# Side-chain replacements in an antibody Fv against inositol monophosphatase

Target sequence, from inositol monophosphatase: MSDKQLLHIVIGGELQAPGSTDFKDLKAVEFVGAYASYEEAKTAWRAKAQSTVDNALMRYFVIHAHRLLNPAND

Starting Fv: VH: EVQLVQSGAEVKKPGESLKISCKGSGYTFTFYHIGWVRQMPGKGLEWMGIIYTSALDPRYSPSFQGQVTISADKSITTAYLQWSSLKASDTAMYYCARTTPLVGMDYWGQGTLVTVSS VL: DIVMTQTPLSSPVTLGQPASISCRSSQSPPHTPYVPLYSWLQQRPGQPPRLLIYDTSNRASGVPDRFSGSGAGTDFTLKISRVEAEDVGVYYCMQSIFDVPTFGGGTKVEIK

Predicted complex (target, then binder):
Amino acid sequence: MSDKQLLHIVIGGELQAPGSTDFKDLKAVEFVGAYASYEEAKTAWRAKAQSTVDNALMRYFVIHAHRLLNPAND
Amino acid sequence: EVQLVQSGAEVKKPGESLKISCKGSGYTFTFYHIGWVRQMPGKGLEWMGIIYTSALDPRYSPSFQGQVTISADKSITTAYLQWSSLKASDTAMYYCARTTPLVGMDYWGQGTLVTVSS
Amino acid sequence: DIVMTQTPLSSPVTLGQPASISCRSSQSPPHTPYVPLYSWLQQRPGQPPRLLIYDTSNRASGVPDRFSGSGAGTDFTLKISRVEAEDVGVYYCMQSIFDVPTFGGGTKVEIK
């Protein structure tokens, strides 16, 4: 059996509060990039998180996006 | 130098209230969060909750929700752990720790021993 | 709920010999948008916990290079290349996800 592609997307932005899962402004959400491996995505995630450490509202996420390309998963 | 200094040991009776403190210094207090950890005698570490110091917003472990109050005062860079009515089972060492998304709990207070007995 | 399972429970070691401590997380990392972080803490007798290793393999400031961390997936290891008397204590692994830590049960390192 062949494995499916493992697409990872890194996004981030200011949250409404430090522990919230809601962004302050969806139009300001940063698309950092798309990555073919979790390790590459984590490296990008870490770099962005380190560059914004002085903003307590900034948070970055690794989205496991490979299933989202399949319309049957809507 | 980053330091977290906790208030001194407490000896209490069941039913009494208590508020212990954790003062942070050597860093910008609102850039980091403060977590609270319980260590019962001879036991491991238990996470109690966190205070998000920028918004003064506490979050609790389900095991401690409704059992304690976590708070902070930005103006004196101090976090608090508070009981309204202590139980003998609250006898433990309580630690505060500075929390960061990149490193986890990087600096720890010296601990506050709380003894609750009749 | 996440469980962090440490082995061994106790590790008696001869001075100058290596020690190895293992930790396994019950949660698979690739199913959440939150990056899990894995750390090791040292608690010497009568002292608070101290961060040794963060993000799997990075030594915290002031930690000797005889301590090393490694791991992949849900399996993580702390190694002490040559145990010294000051290394006596309890070692905890910790997984942190979105500011919520989960601690392992601890491993006591002692000199035999």
């Amino acid at each position: 059996m062949s494995d499916k592609q493992l697409l990872h997307i890194v996004i981030g932005g200011e949250l409404q509060a430090p522990g919230s899962t809601d962004f302050k402004d969806l139009k300001a959400v940063e698309f950092v990039g798309a990555y073919a491996s979790y390790e590459e995505a984590k490296t990008a995630w870490r770099a962005k998180a380190q560059s914004t450490v002085d903003n307590a509202l900034m948070r970055y996420f690794v989205i496991h996006a490979h299933r989202l390309l399949n319309p049957a998963n809507d | 130098e980053v330091q977290l200094v906790q208030s001194g040991a407490e000896v209490k009776k069941p039913g009494e209230s208590l508020k212990i403190s954790c003062k942070g210094s050597g860093y910008t207090f609102t850039f980091y969060h403060i977590g609270w950890v319980r260590q019962m005698p001879g036991k491991g570490l238990e996470w109690m909750g966190i205070i998000y110091t920028s918004a003064l917003d506490p979050r609790y472990s389900p095991s401690f929700q409704g059992q304690v109050t976590i708070s902070a005062d930005k103006s004196i860079t101090t976090a608090y752990l508070q009981w309204s009515s202590l139980k003998a089972s609250d006898t433990a060492m309580y630690y505060c720790a500075r929390t960061t998304p990149l490193v986890g709990m990087d600096y720890w207070g010296q601990g506050t021993l709380v003894t609750v007995s009749s | 709920d996440i469980v962090m399972t440490q082995t061994p429970l106790s590790s008696p070691v001869t001075l100058g010999q290596p020690a190895s401590i293992s930790c396994r997380s019950s949660q698979s990392p690739p199913h959440t948008p939150y990056v899990p972080l894995y750390s090791w803490l040292q608690q010497r007798p009568g002292q608070p916990p101290r961060l040794l290793i963060y993000d799997t393999s990075n030594r915290a400031s002031g930690v000797p290079d005889r301590f090393s961390g490694s791991g992949a997936g849900t399996d993580f290891t702390l190694k002490i290349s040559r145990v010294e008397a000051e290394d006596v204590g309890v070692y905890y692994c910790m997984q942190s996800i979105f500011d919520v830590p989960t601690f392992g049960g601890g491993t006591k390192v002692e000199i035999k």

Binder residues are marked HC (heavy chain) or LC (light chain), and numbering runs sequentially along each chain. Every structure here, and every gain, loss or lack of change in binding, is a computational estimate rather than a measurement.

The target site comprises a helical face from Tyr38 to Gln50, a strand from Arg59 to His64 with Arg67 just beyond, and loops around Pro18 and Val53. LC CDR1 runs along the strand, HC CDR3 rests on the helix, and HC CDR2 and LC CDR3 meet the Pro18 loop. Each variant is compared with the parent sequence, meaning the best design so far.

## 1. LC Phe98Gln and Asp99Trp

Predicted binding is far weaker. In the parent sequence, LC Phe98 lies against target Gly19, Thr21 and Arg59, while LC Asp99 forms a salt bridge with that arginine. Removing both ring and charge from CDR3 plausibly undermines this patch, though the variant cannot be placed reliably.

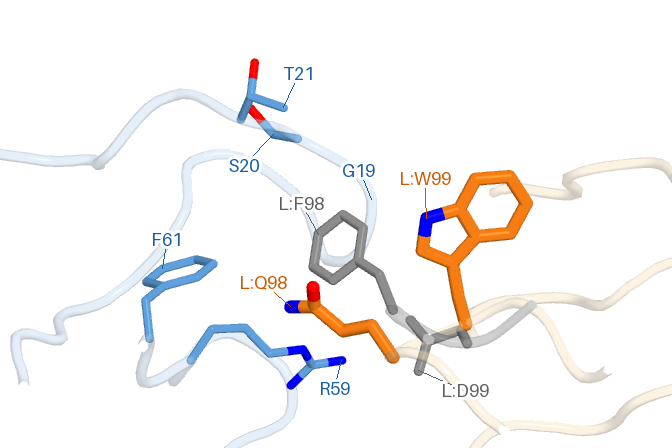
LC Phe98Gln and Asp99Trp, with old side chains gray, new ones orange, and target Gly19, Ser20, Thr21, Arg59 and Phe61 blue. Only one of the repeated predictions is pictured each time, with dashes for its possible hydrogen bonds; the discussion ignores those that don't recur across predictions.

## 2. LC Thr32Arg

This replacement weakens predicted binding. LC Thr32 in CDR1 makes a backbone hydrogen bond to target His64. Arginine could in principle keep it, so its bulk or charge may be at fault, but its modelled position is uncertain.

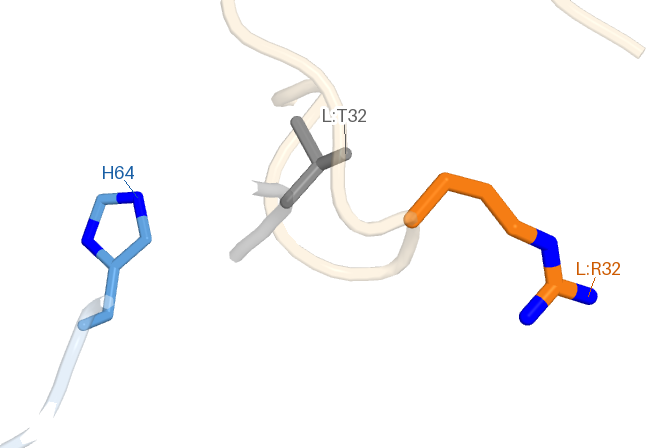
LC Thr32Arg near target His64, overlaid on the parent pose.

## 3. LC Thr32Asn and Asp55Glu

The pair gives much weaker predicted binding. Besides altering the residue bonded to target His64, it lengthens the CDR2 acid that bridges target Lys42 and Arg46. Glutamate keeps the charge, so reach may matter, but there is no dependable structure and either replacement could be responsible.

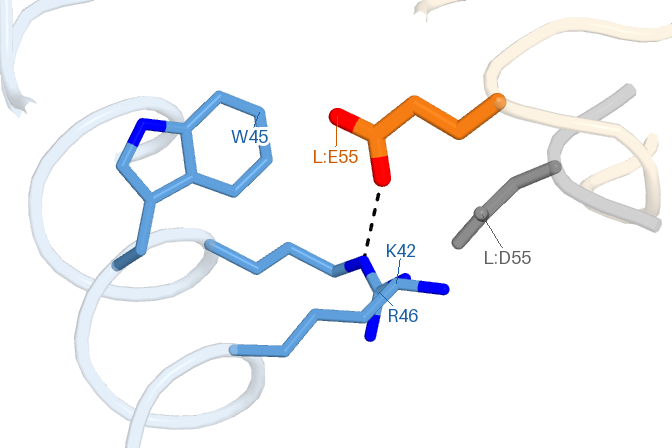
LC Asp55Glu with target Lys42, Trp45 and Arg46.

## 4. HC Thr30Tyr and Arg59Asp

Binding is predicted to be far weaker. HC Thr30 in CDR1 only grazes target Ala56, and HC Arg59 in CDR2 just reaches target Gly19 and Ser20. Such marginal contacts do not explain the loss, and the new arrangement is unresolved.

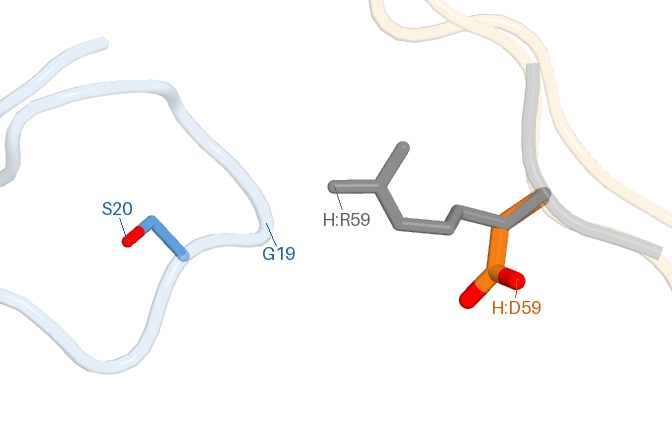
HC Arg59Asp near target Gly19 and Ser20, overlaid on the parent pose.

## 5. LC Tyr34Thr and Asp55Ser

Predicted binding weakens sharply. Threonine lacks the ring that LC Tyr34 sets against target Phe61, and neutral serine cannot reproduce the salt bridges to target Lys42 and Arg46. Either loss could matter, and the model is too uncertain to show new contacts.

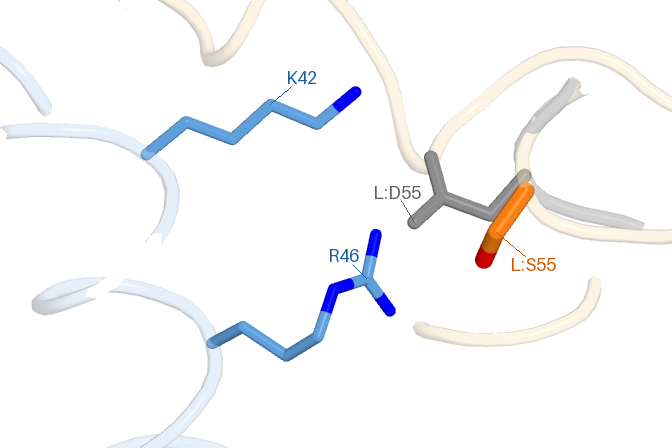
LC Asp55Ser near target Lys42 and Arg46, overlaid on the parent pose.

## 6. HC Tyr52His and LC Pro33Asn

Together these make predicted binding much weaker. HC Tyr52 covers target Pro18 and Gly19, while LC Pro33 touches target Phe61 and pairs backbone to backbone with target Val62. A smaller ring and a looser, more polar loop may fit these surfaces poorly, although no trustworthy pose emerges.

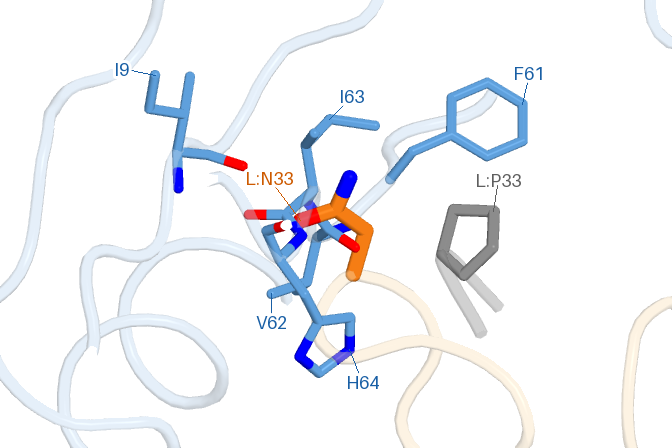
LC Pro33Asn near target Ile9 and Phe61 through His64, overlaid on the parent pose.

## 7. LC Pro33Ile and Phe98Asp

Predicted binding is weaker. Isoleucine stays hydrophobic but gives up proline's backbone constraint beside target Phe61, and aspartate removes the ring lying on target Gly19, Thr21 and Arg59. The new contacts are uncertain, and the two effects cannot be separated.

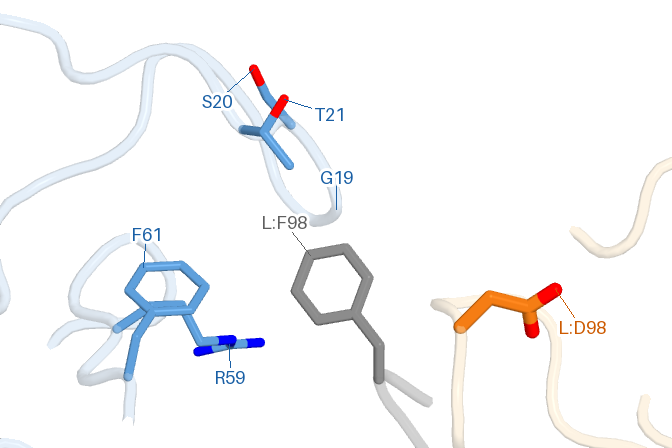
LC Phe98Asp with target Gly19, Ser20, Thr21, Arg59 and Phe61.

## 8. LC Pro30Asp

Predicted binding is stronger, and this variant becomes the parent sequence. LC Pro30 makes a backbone hydrogen bond to target His64. The aspartate instead lies against target Arg67, while LC Pro29 picks up a backbone bond to that histidine. An acid near arginine is probably favorable even without a salt bridge. The gain comes despite HC Leu102 losing contact with target Trp45.

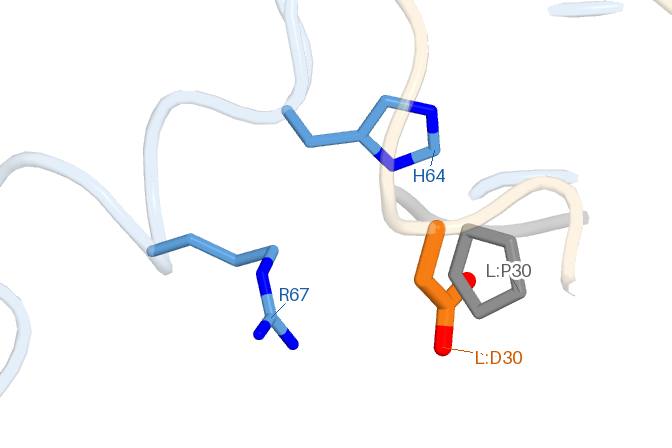
LC Pro30Asp with target His64 and Arg67.

## 9. LC His31Asp and Phe98Asp

The pair strengthens predicted binding, and both replacements are kept. At LC 31, a hydrogen bond and packing against target Arg67 give way to a salt bridge. LC 98 trades its aromatic contacts with target Leu15, Gly19, Thr21 and Arg59 for a salt bridge to that arginine. HC Tyr52 shifts from target Gly19 to Ala56 and HC Leu102 regains target Trp45, although HC Arg59 now sits near the like-charged target Arg59.

Charge pairing is the likely benefit. LC Phe98Asp also occurs in variant 7, with a different partner and background and the opposite result, so it cannot be credited alone.

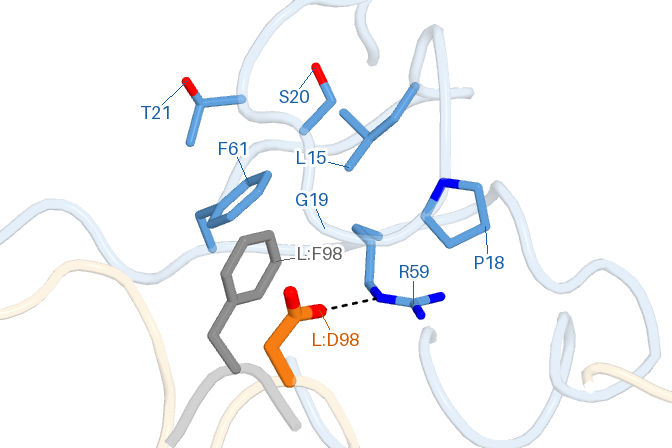
LC Phe98Asp with target Leu15, Pro18 through Thr21, Arg59 and Phe61.

## 10. LC Asp30Tyr and Tyr34Arg

This variant has weaker predicted binding. LC Tyr30 retains the backbone hydrogen bond that the aspartate now makes to target Arg67, and it adds contact with target Tyr38. LC Arg34 still touches target Phe61 and also bonds to the backbone of target Gly19 and Ser20. These additions may fail to repay the loss of an acid and the arrival of a positive charge at an already basic site.

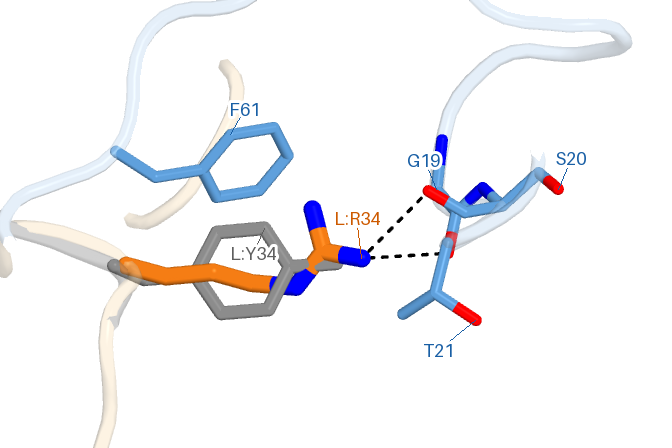
LC Tyr34Arg with target Gly19, Ser20, Thr21 and Phe61.

## 11. HC Asp57Tyr

Binding is predicted to be stronger, so the tyrosine is carried forward. The CDR2 aspartate hardly reaches target Pro18, whereas tyrosine settles against it. Aromatic faces pair well with proline rings, which probably accounts for the gain.

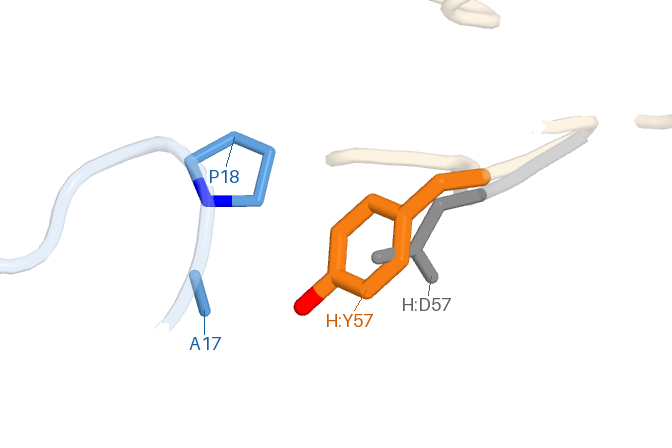
HC Asp57Tyr with target Ala17 and Pro18.

## 12. LC Pro29Glu

Predicted binding is essentially unchanged, and the parent sequence keeps proline. Both residues contact target Tyr38 and make a backbone hydrogen bond to target His64, suggesting that neither interaction needs the proline ring.

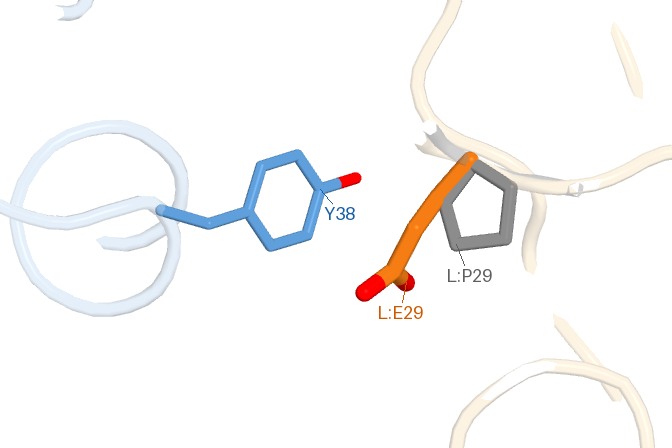
LC Pro29Glu with target Tyr38.

## 13. LC Asp31Trp

Tryptophan makes predicted binding weaker. It lies against target Arg67 and Asp74 but forfeits the aspartate's salt bridge to the arginine. Since nothing else is replaced, charge appears to be worth more here than added surface.

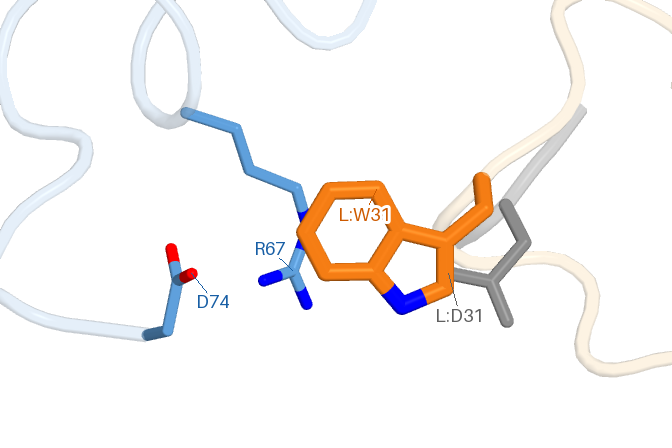
LC Asp31Trp with target Arg67 and Asp74.

## 14. LC Val35Thr

Predicted binding becomes far weaker. LC Val35 in CDR1 nestles among target Lys42, Trp45 and Val62, where helix meets strand. Threonine keeps the helix contacts but loses target Val62. The two side chains have nearly the same shape, so the likely penalty is putting a hydroxyl where a methyl had nonpolar neighbors.

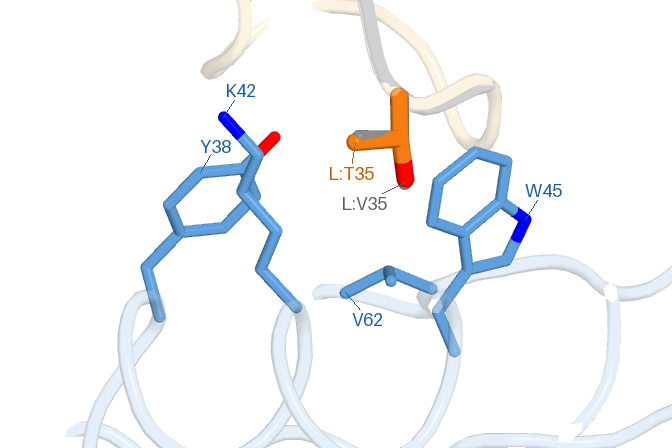
LC Val35Thr with target Tyr38, Lys42, Trp45 and Val62.

## 15. HC Phe31Ile and Pro101Tyr

Predicted binding is stronger, and both replacements enter the parent sequence. In CDR3, HC Pro101 touches target Val53, whereas tyrosine spans target Trp45, Ala49 and Arg59. In CDR1, HC 31 gives up target Asp54 and only brushes Val53.

Nearby, HC Tyr57 gains target Ala17, HC Leu102 gains target Ala49, and HC Arg59 is no longer close to target Arg59. Hydrogen bonds are lost from HC Tyr52 to target Arg59 and from HC Ser54 to the target Asp54 backbone. Better coverage of the helix and less repulsion may outweigh those losses, but neither replacement is tested alone.

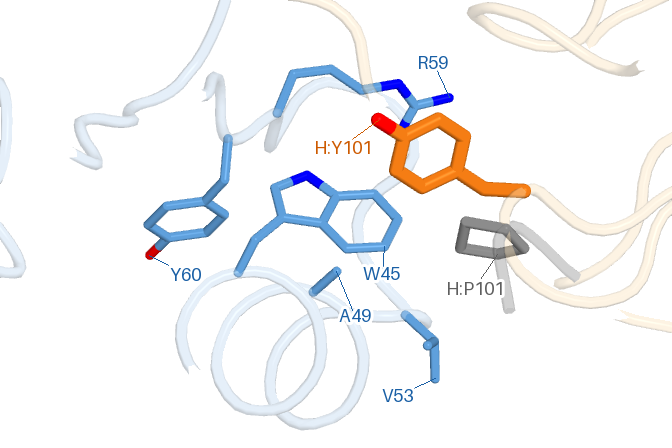
HC Pro101Tyr with target Trp45, Ala49, Val53, Arg59 and Tyr60.

## 16. HC Ile31Met and Leu102Trp

The result is weaker predicted binding. Methionine makes fuller contact with target Val53, and tryptophan adds target Arg46 and Val53 to the leucine's contacts with Trp45, Ala49 and Gln50. However, HC Tyr57 loses target Ala17 and LC Pro29 loses target Tyr38, even as HC Ser54 recovers its hydrogen bond. Extra bulk may be shifting the edges of the interface.

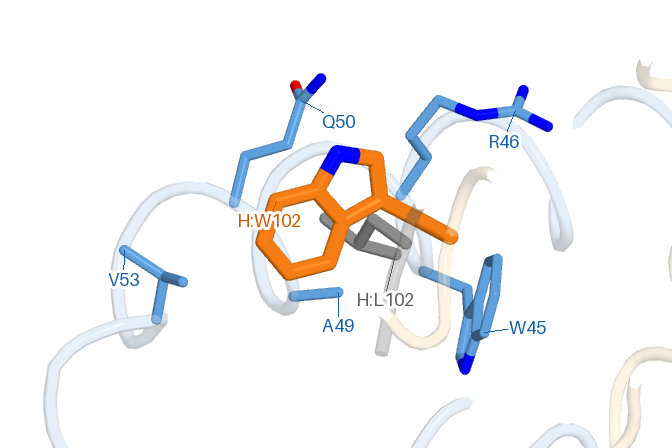
HC Leu102Trp with target Trp45, Arg46, Ala49, Gln50 and Val53.

## What the predictions favor

Variant 15 is the best overall, with far stronger predicted binding than the start and a confidently modelled interface. It carries HC Phe31Ile, Asp57Tyr and Pro101Tyr, together with LC Pro30Asp, His31Asp and Phe98Asp.

Its sequence: VH: EVQLVQSGAEVKKPGESLKISCKGSGYTFTIYHIGWVRQMPGKGLEWMGIIYTSALYPRYSPSFQGQVTISADKSITTAYLQWSSLKASDTAMYYCARTTYLVGMDYWGQGTLVTVSS VL: DIVMTQTPLSSPVTLGQPASISCRSSQSPDDTPYVPLYSWLQQRPGQPPRLLIYDTSNRASGVPDRFSGSGAGTDFTLKISRVEAEDVGVYYCMQSIDDVPTFGGGTKVEIK

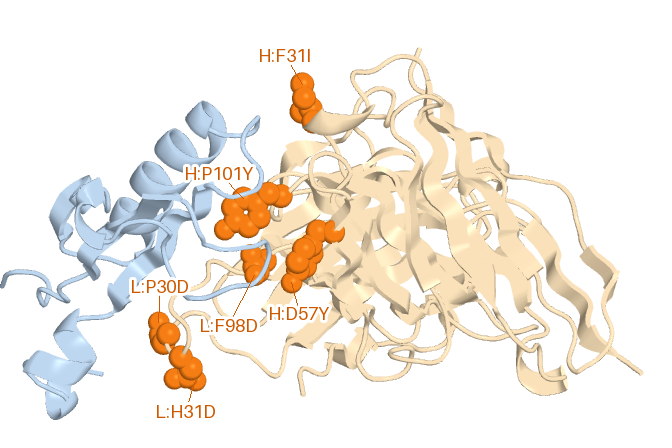
The final complex, with the target pale blue, the binder pale orange, and side chains that differ from the start as orange spheres.

The predictions favor acids facing the target's basic residues: LC Asp30 and Asp31 by target Arg67, LC Asp55 at target Lys42 and Arg46, and LC Asp98 and Asp99 at target Arg59. They also favor preserving LC Thr32, Pro33 and Tyr34 along the strand, with nonpolar LC Val35 beside target Trp45 and Val62. On the heavy chain, the preferred design sets HC Tyr52 and Tyr57 on target Pro18, and HC Tyr101 and Leu102 on the helix.

Single replacements argue against a hydroxyl at LC 35, arginine at LC 32 and tryptophan in place of the acid at LC 31, whereas LC 29 tolerates glutamate. Paired replacements suggest, less firmly, leaving LC Tyr34 and Asp55 alone and avoiding extra bulk at HC 102. A larger side chain that touches more of this target does not necessarily strengthen predicted binding.